# Minibinder mutations against a DUF2141 domain-containing protein

The target was a DUF2141 domain-containing protein from Bacteroidales.

Target sequence: MKTLRMIGLFAALGLSVSLYGQSADVTVVVKGVREAKGKVMVAAGDKAKPQEMIGEMVAVTSTGDVVCVLKNVPVGKTNIYVYQDLNENFQLDMDEQHIPIEPCNTKEKVTIKDGENKFEIKLINVKEMMEKR

Starting binder sequence: QRLTEEEAFRLLVELYEGYRREAKNNPALRKEYERRQGEIIKALGKKPPPEIIKFSFALYFDPGEQ

Structure prediction before any mutation:
């Protein structure tokens, strides 16, 4: 015998608690590394609030894929930013027109869930992409 | 002169606040803020911790801002 009407009341009351204070680890697979040089730099968050971001870096010892794990990323919507710091100055180098000269990319509006999170992001060279047009 | 991690973090917060206020829509000032960021990181004198490197993302990407 089933009854299903009254349960809905408690579900509505509990909604906000399920999202409170949760965080999760995020695996970021950075693809398309062309040079075994420098470090891959990764961050999750909103670049308008850099002190709230979660960041990490991984030494690049081979070409292809580099795996970075971000710890304790807040559950919910975020963005993931990556670049390869080829000269190890800990900045994304840009030209005079503010165009990146180091490999980089962004994956915007991803959702971090309680549990397992894995994203793939391919490094691009923005100047090469602009030259192909 | 070398900075502690706490000093560098505080200076980077202040630098980003100035950037957001004054420079993100002004290319000439943007390069100066990028230069200052590099100096703060260099003044740390060692490999920056993750809490410092995340600021390297704040000054150069603004794809949705008008």

All structures and binding effects described here were predicted by computation, and none was measured in a laboratory.

## Trial 1: I41A

I41A shortened an isoleucine in the binder's second helix that rested against target F90. According to the prediction, it made the binder far worse at holding the target. The variant could not be placed reliably, but alanine was probably too short to cover the aromatic ring. The starting binder remained the best design so far.

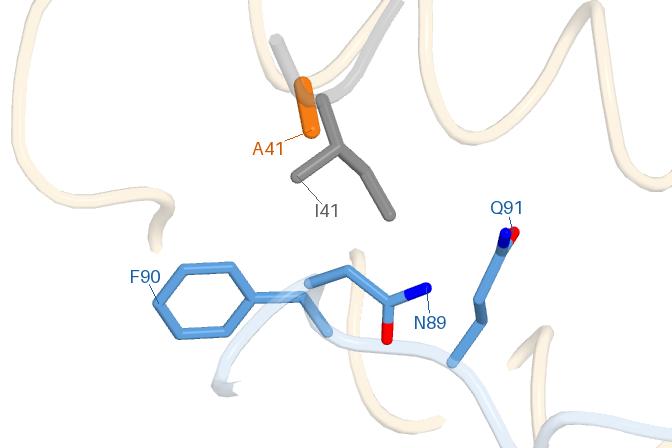
I41A near target N89, F90 and Q91, with the old side chain gray, the new one orange and target residues blue. Here and below, any dashes link polar atoms that lie close in one sampled model; the description keeps to bonds found in a majority of the models.

## Trial 2: Y16A and E34R

Binder Y16, in the first helix, touched target A48 and P50 and hydrogen-bonded to the target backbone at K47 and A48. Binder E34, in the second helix, bonded through its backbone to target Q91. With Y16A and E34R introduced, predicted affinity rose, and both were carried forward.

A16 only grazed target P50, while R34 kept the backbone bond, added one to the backbone of target L92 and lay against target M94. Arginine's reach may have outweighed the lost tyrosine contacts, but neither mutation was tested alone.

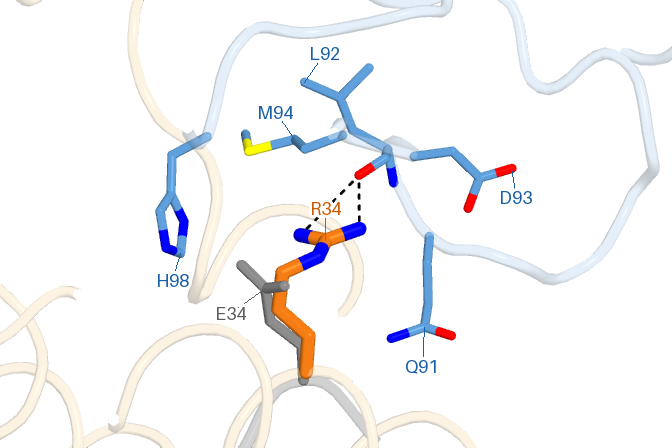
E34R beside target Q91, L92 and M94.

## Trial 3: F55T

F55T replaced a ring in the binder's third helix that lay against target P50 and Q51. Introducing it decreased predicted affinity relative to the best design so far, and it was dropped. T55 reached only target P50, suggesting that a small polar side chain covered too little of this target helix.

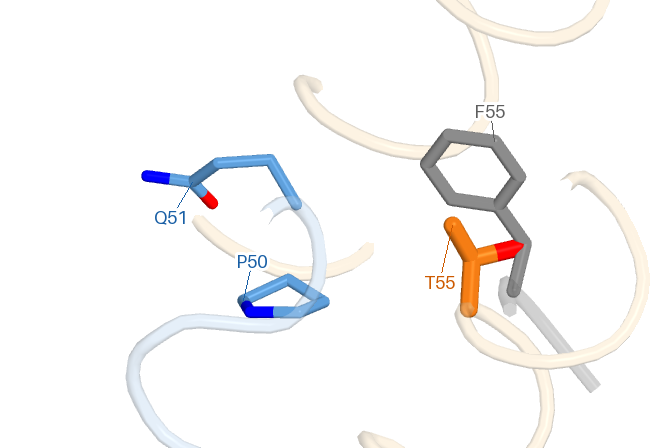
F55T beside target P50 and Q51.

## Trial 4: D62G

D62G removed an aspartate in the binder's tail that sat near the likewise negative target E108. The mutation was predicted to weaken the binder's hold and was not kept. No reliable pose emerged, so contacts could not explain the loss. Glycine may have loosened the tail enough to outweigh any relief from charge repulsion.

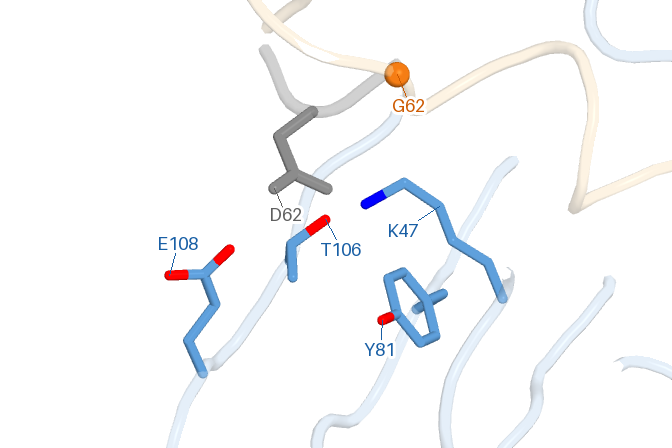
D62G laid onto the earlier design's pose, near target K47, Y81, T106 and E108.

## Trial 5: S56F

S56F enlarged a serine in the binder's third helix that touched and hydrogen-bonded to target Y83. With it in place, computed affinity fell, so serine stayed. F56 met target M41 and F90 instead, and these hydrophobic contacts apparently did not make up for the lost polar fit.

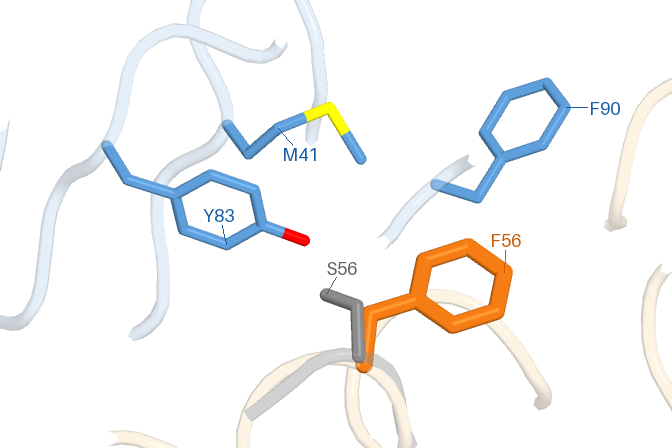
S56F among target M41, Y83 and F90.

## Trial 6: F57I

F57I altered a residue in the binder's third helix that nestled among target M41, V42, A43, M53, Y81 and Y83. Introducing it lowered modelled affinity, and it was set aside. I57 stayed in the pocket but lost target M41 and V42, probably because a shorter, branched side chain could not fill the ring's space.

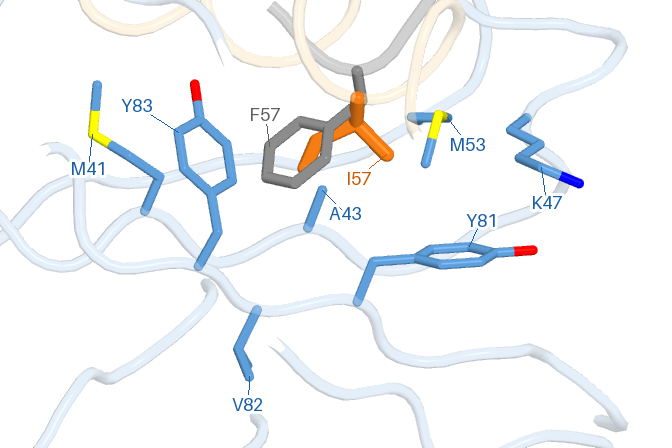
F57I among target M41, A43, M53, Y81 and Y83.

## Trial 7: I53T and F55I

In the binder's third helix, I53 touched target M41 and M57, and F55 touched target P50 and Q51. According to the prediction, I53T with F55I made the binder worse at holding the target, and neither was kept.

T53 still met both methionines, though with a more polar side chain, and I55 lost target Q51, as threonine had. Either change could have been responsible.

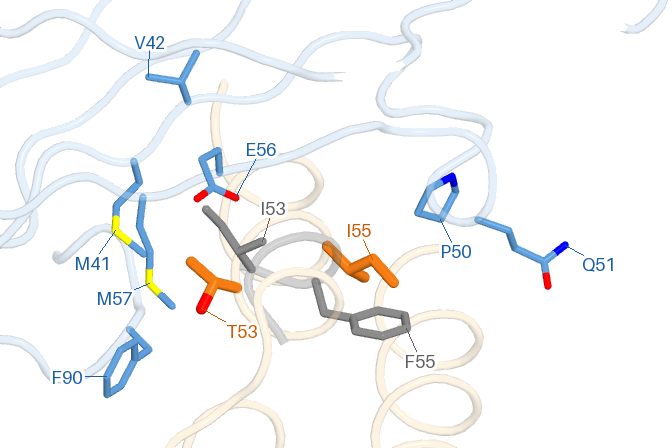
I53T and F55I with target M41, P50, Q51 and M57.

## Trial 8: Y60W and P63R

In the binder's tail, Y60 lay against target Y81, Y83, L92 and C104, and hydrogen-bonded to target T106 and the target backbone at V82 and N105. Binder P63 had no steady partner. With Y60W and P63R introduced, predicted affinity fell, and the pair was dropped.

W60 spread onto target M94 but made none of those hydrogen bonds, while R63 reached target M94 and the backbone of target L92. The binder shifted, and its F55 left target P50. The new contacts may have cost some fit elsewhere, though the two mutations could not be judged separately.

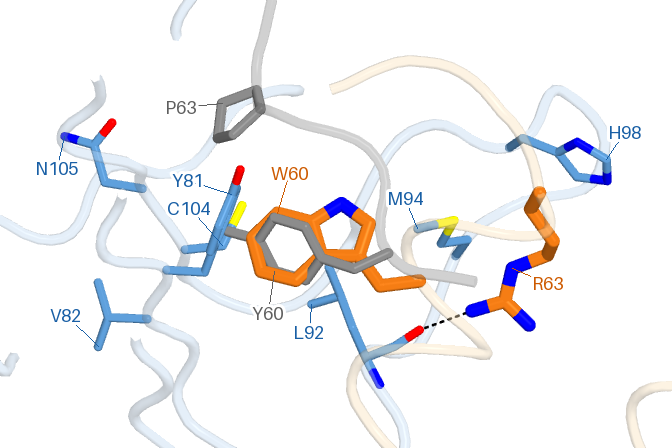
Y60W and P63R near target Y81, L92, M94 and C104.

## Trial 9: K47E

K47E reversed the charge of a binder loop residue that had no steady target contact in the best design so far. Introducing it greatly increased predicted affinity, and it was carried forward.

Binder E47 formed a salt bridge with target K39 and settled against target M57 and F90. Pairing opposite charges probably secured the loop, and seemed to outweigh the nearby negative charge of target E88.

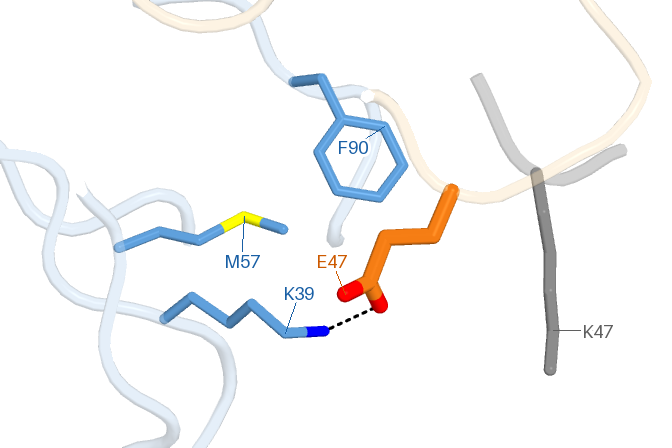
K47E beside target K39, M57 and F90.

## Trial 10: Q66Y

Q66Y changed the binder's last residue, which had no lasting contact with the target. The prediction left the binder about as good at holding the target as before, and glutamine stayed. Y66 found no partner either, which likely explained the indifference, although binder R34 lost a hydrogen bond to target H98.

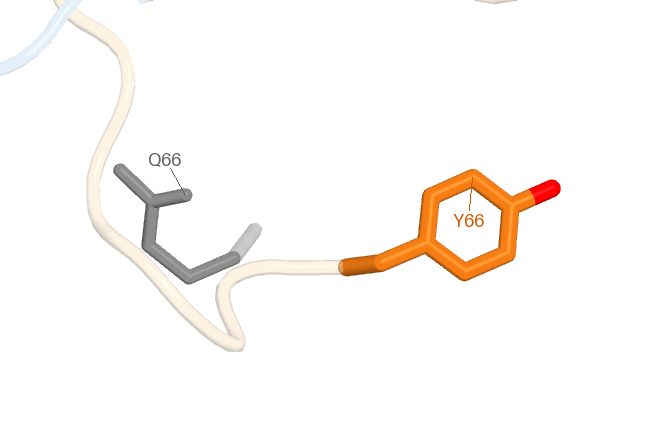
Q66Y with the old binder laid onto the new pose and no target residue close enough to draw.

## Trial 11: R20D and E47K

Binder R20, in the first helix, touched target A48, while binder E47 paired with target K39 and lay against target M57 and F90. With R20D and E47K introduced, computed affinity fell sharply, and both were discarded.

D20 scarcely reached target A48, the restored lysine kept only target M57, and binder K31 lost its salt bridge to target E96. Given trial 9, undoing the pairing with target K39 probably mattered, but the share due to R20D was unknown.

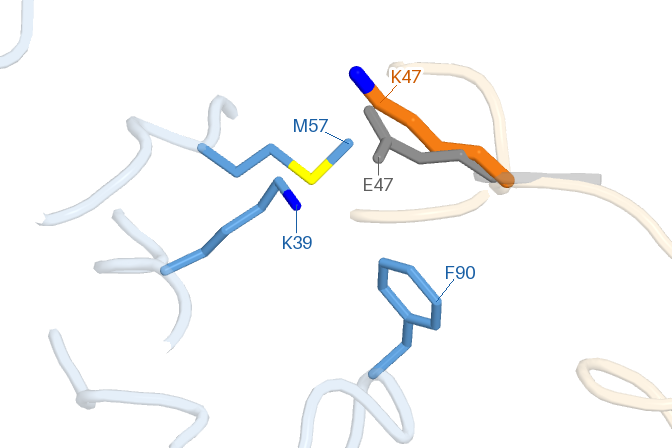
E47K beside target K39, M57 and F90.

## Trial 12: A58K

A58K put a long, charged side chain where an alanine in the binder's third helix sat against target P50. Introducing it greatly decreased predicted affinity, so alanine stayed.

K58 touched target A48 and P50, but binder A16, Y19 and R20 lost their respective contacts with target P50, H98 and A48. Lysine seemed to have crowded the first helix away from the target.

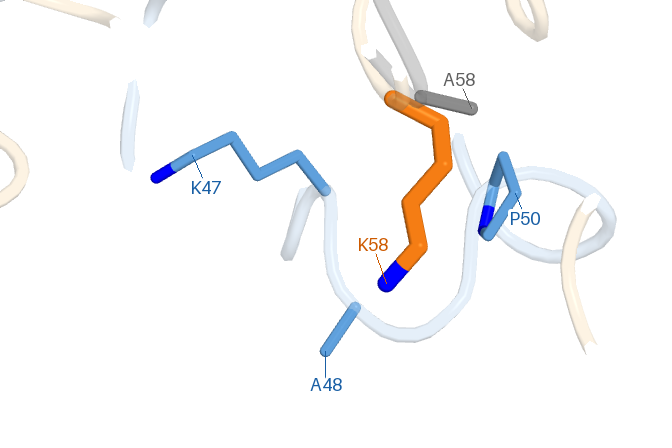
A58K near target K47, A48 and P50.

## Trial 13: K54M and S56L

In the third helix, binder K54 touched target Q51 and M53 and hydrogen-bonded to their backbones, while binder S56 bonded to target Y83. K54M with S56L was predicted to make the binder far worse at holding the target, and neither was retained.

M54 touched only target M53, L56 met target F90, and binder I53 lost target M41 and F90. Neither new side chain could replace the hydrogen bonds, a plausible cause that could not be assigned to one mutation.

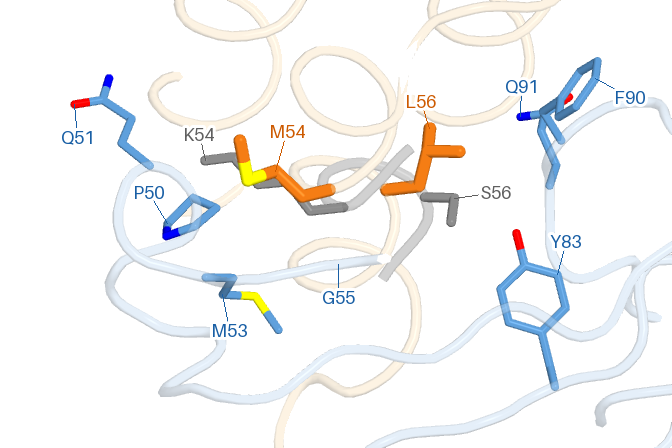
K54M and S56L with target Q51, M53, Y83 and F90.

## Trial 14: F57Y

F57Y added a hydroxyl to the binder ring enclosed by target M41, V42, A43, M53, Y81, V82 and Y83. With it introduced, modelled affinity dropped steeply, and phenylalanine stayed.

Y57 left the first four of those residues, reached target L92 and bonded to the backbone of target V82, a bond that binder Y60 lost. The hydroxyl probably suited the hydrophobic pocket poorly and drew the ring into competition with Y60.

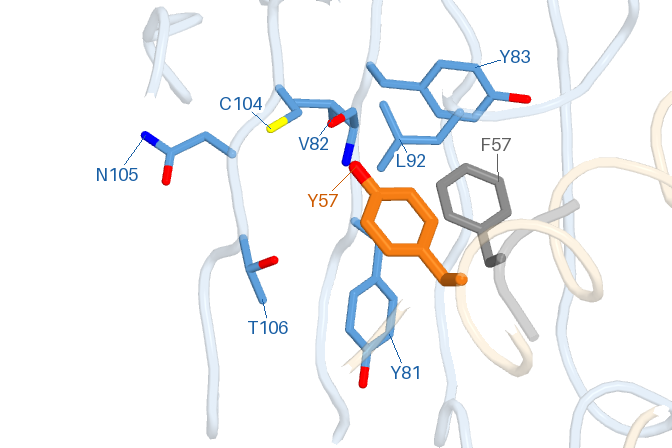
F57Y near target Y81, V82, Y83 and L92.

## Trial 15: Y60F and F61E

In the tail, binder Y60 touched target K47, Y81, Y83, L92 and C104 and bonded to the target backbone at V82 and N105. Binder F61 rested on target P100. Introducing Y60F and F61E left predicted affinity essentially unchanged, and the pair was not adopted.

F60 kept most of the packing without the hydrogen bonds, and E61 only brushed target K47. The ring at binder position 60 may have mattered more than its hydroxyl, unless the two mutations offset each other.

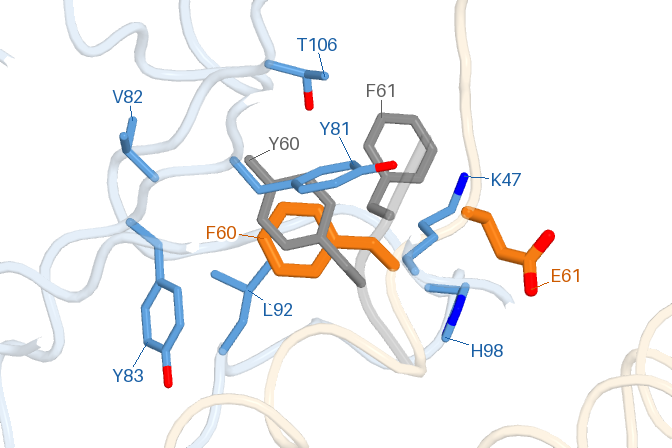
Y60F and F61E near target K47, Y81, Y83 and L92.

## Trial 16: F61L

F61L replaced the binder ring lying on target P100 with a smaller hydrophobic side chain. According to the prediction, the binder held the target about equally well, and the mutation was not kept. L61 only skimmed target K47 and M94, suggesting that the ring had contributed little.

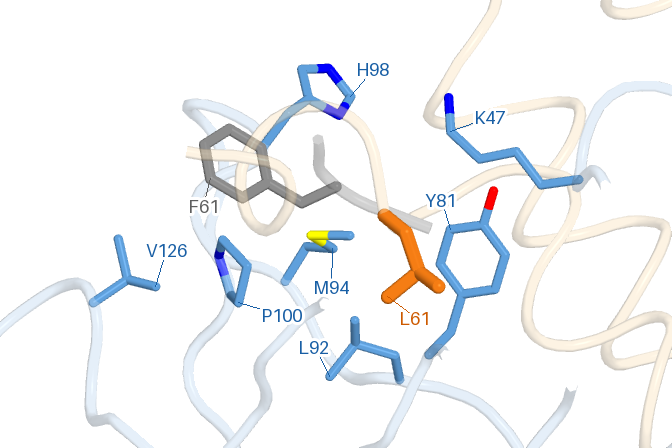
F61L near target K47, M94 and P100.

## Trial 17: L59W

L59W enlarged a leucine at the end of the binder's third helix that lightly touched target M94 and H98. With it introduced, computed affinity held roughly steady, and leucine stayed. W59 made the same glancing contacts, so its extra bulk apparently found little to pack against.

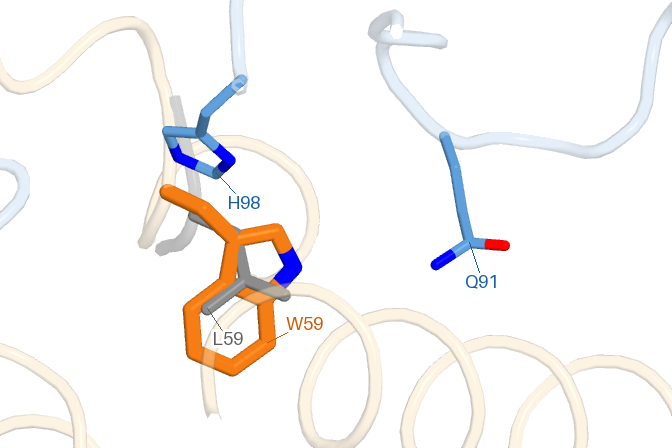
L59W near target Q91 and H98.

## Trial 18: F61P

F61P put proline in place of the binder's tail phenylalanine, which rested on target P100. Introducing it increased predicted affinity, and it was kept.

P61 lay against target M94 and P100, while binder Y60 gained hydrogen bonds to target K47 and T106. Since leucine here, and glutamate alongside Y60F, had changed little, the benefit may have come from proline holding the tail in a favorable shape.

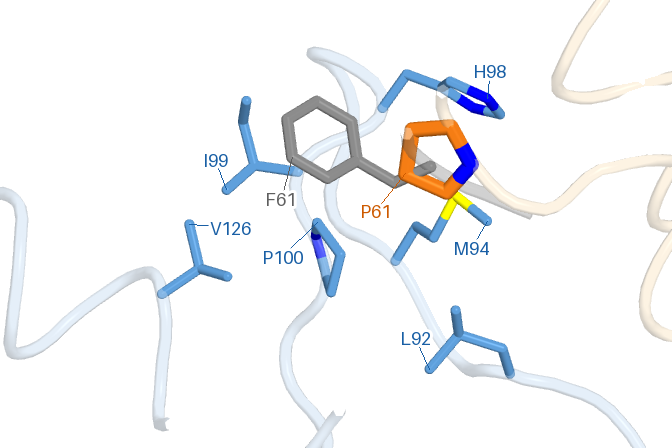
F61P near target L92, M94, H98 and P100.

## The resulting design and what the predictions favored

The best design overall carried Y16A, E34R, K47E and F61P. It was predicted to bind far better than the starting binder, and its interface was modelled with confidence.

Final binder sequence: QRLTEEEAFRLLVELAEGYRREAKNNPALRKEYRRRQGEIIKALGKEPPPEIIKFSFALYPDPGEQ

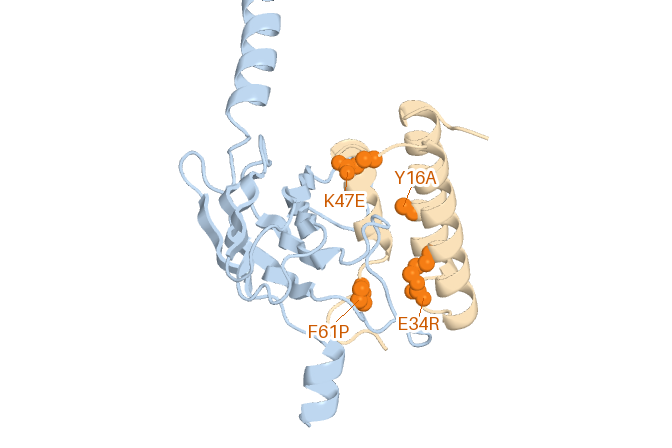
The whole final complex, with the target pale blue, the binder pale orange and side chains that differ from the start as orange spheres.

The predictions favored a hydrophobic center built on the binder's third helix. Binder F57 filled the pocket around target M41, A43, M53, Y81 and Y83, where neither isoleucine nor tyrosine served as well. Binder F55 covered target P50 and Q51, and I41, from the second helix, covered target F90. Small residues were preferred beside these anchors, with binder S56 bonding to target Y83 and binder A58 fitting against target P50. Hydrophobic I53 and hydrogen-bonding K54 also looked worth keeping in the binder, although each was changed only as part of a pair.

Around that center, the predictions favored glutamate at binder position 47 facing target K39, a tyrosine-sized ring at binder position 60 followed by proline, and binder A16 and R34 together. They disfavored bulk at binder positions 56 and 58, shorter side chains at 41, 55 and 57, a hydroxyl at 57, lysine at 47 and glycine at 62. Larger aromatic residues at binder positions 59 and 66 brought no predicted gain.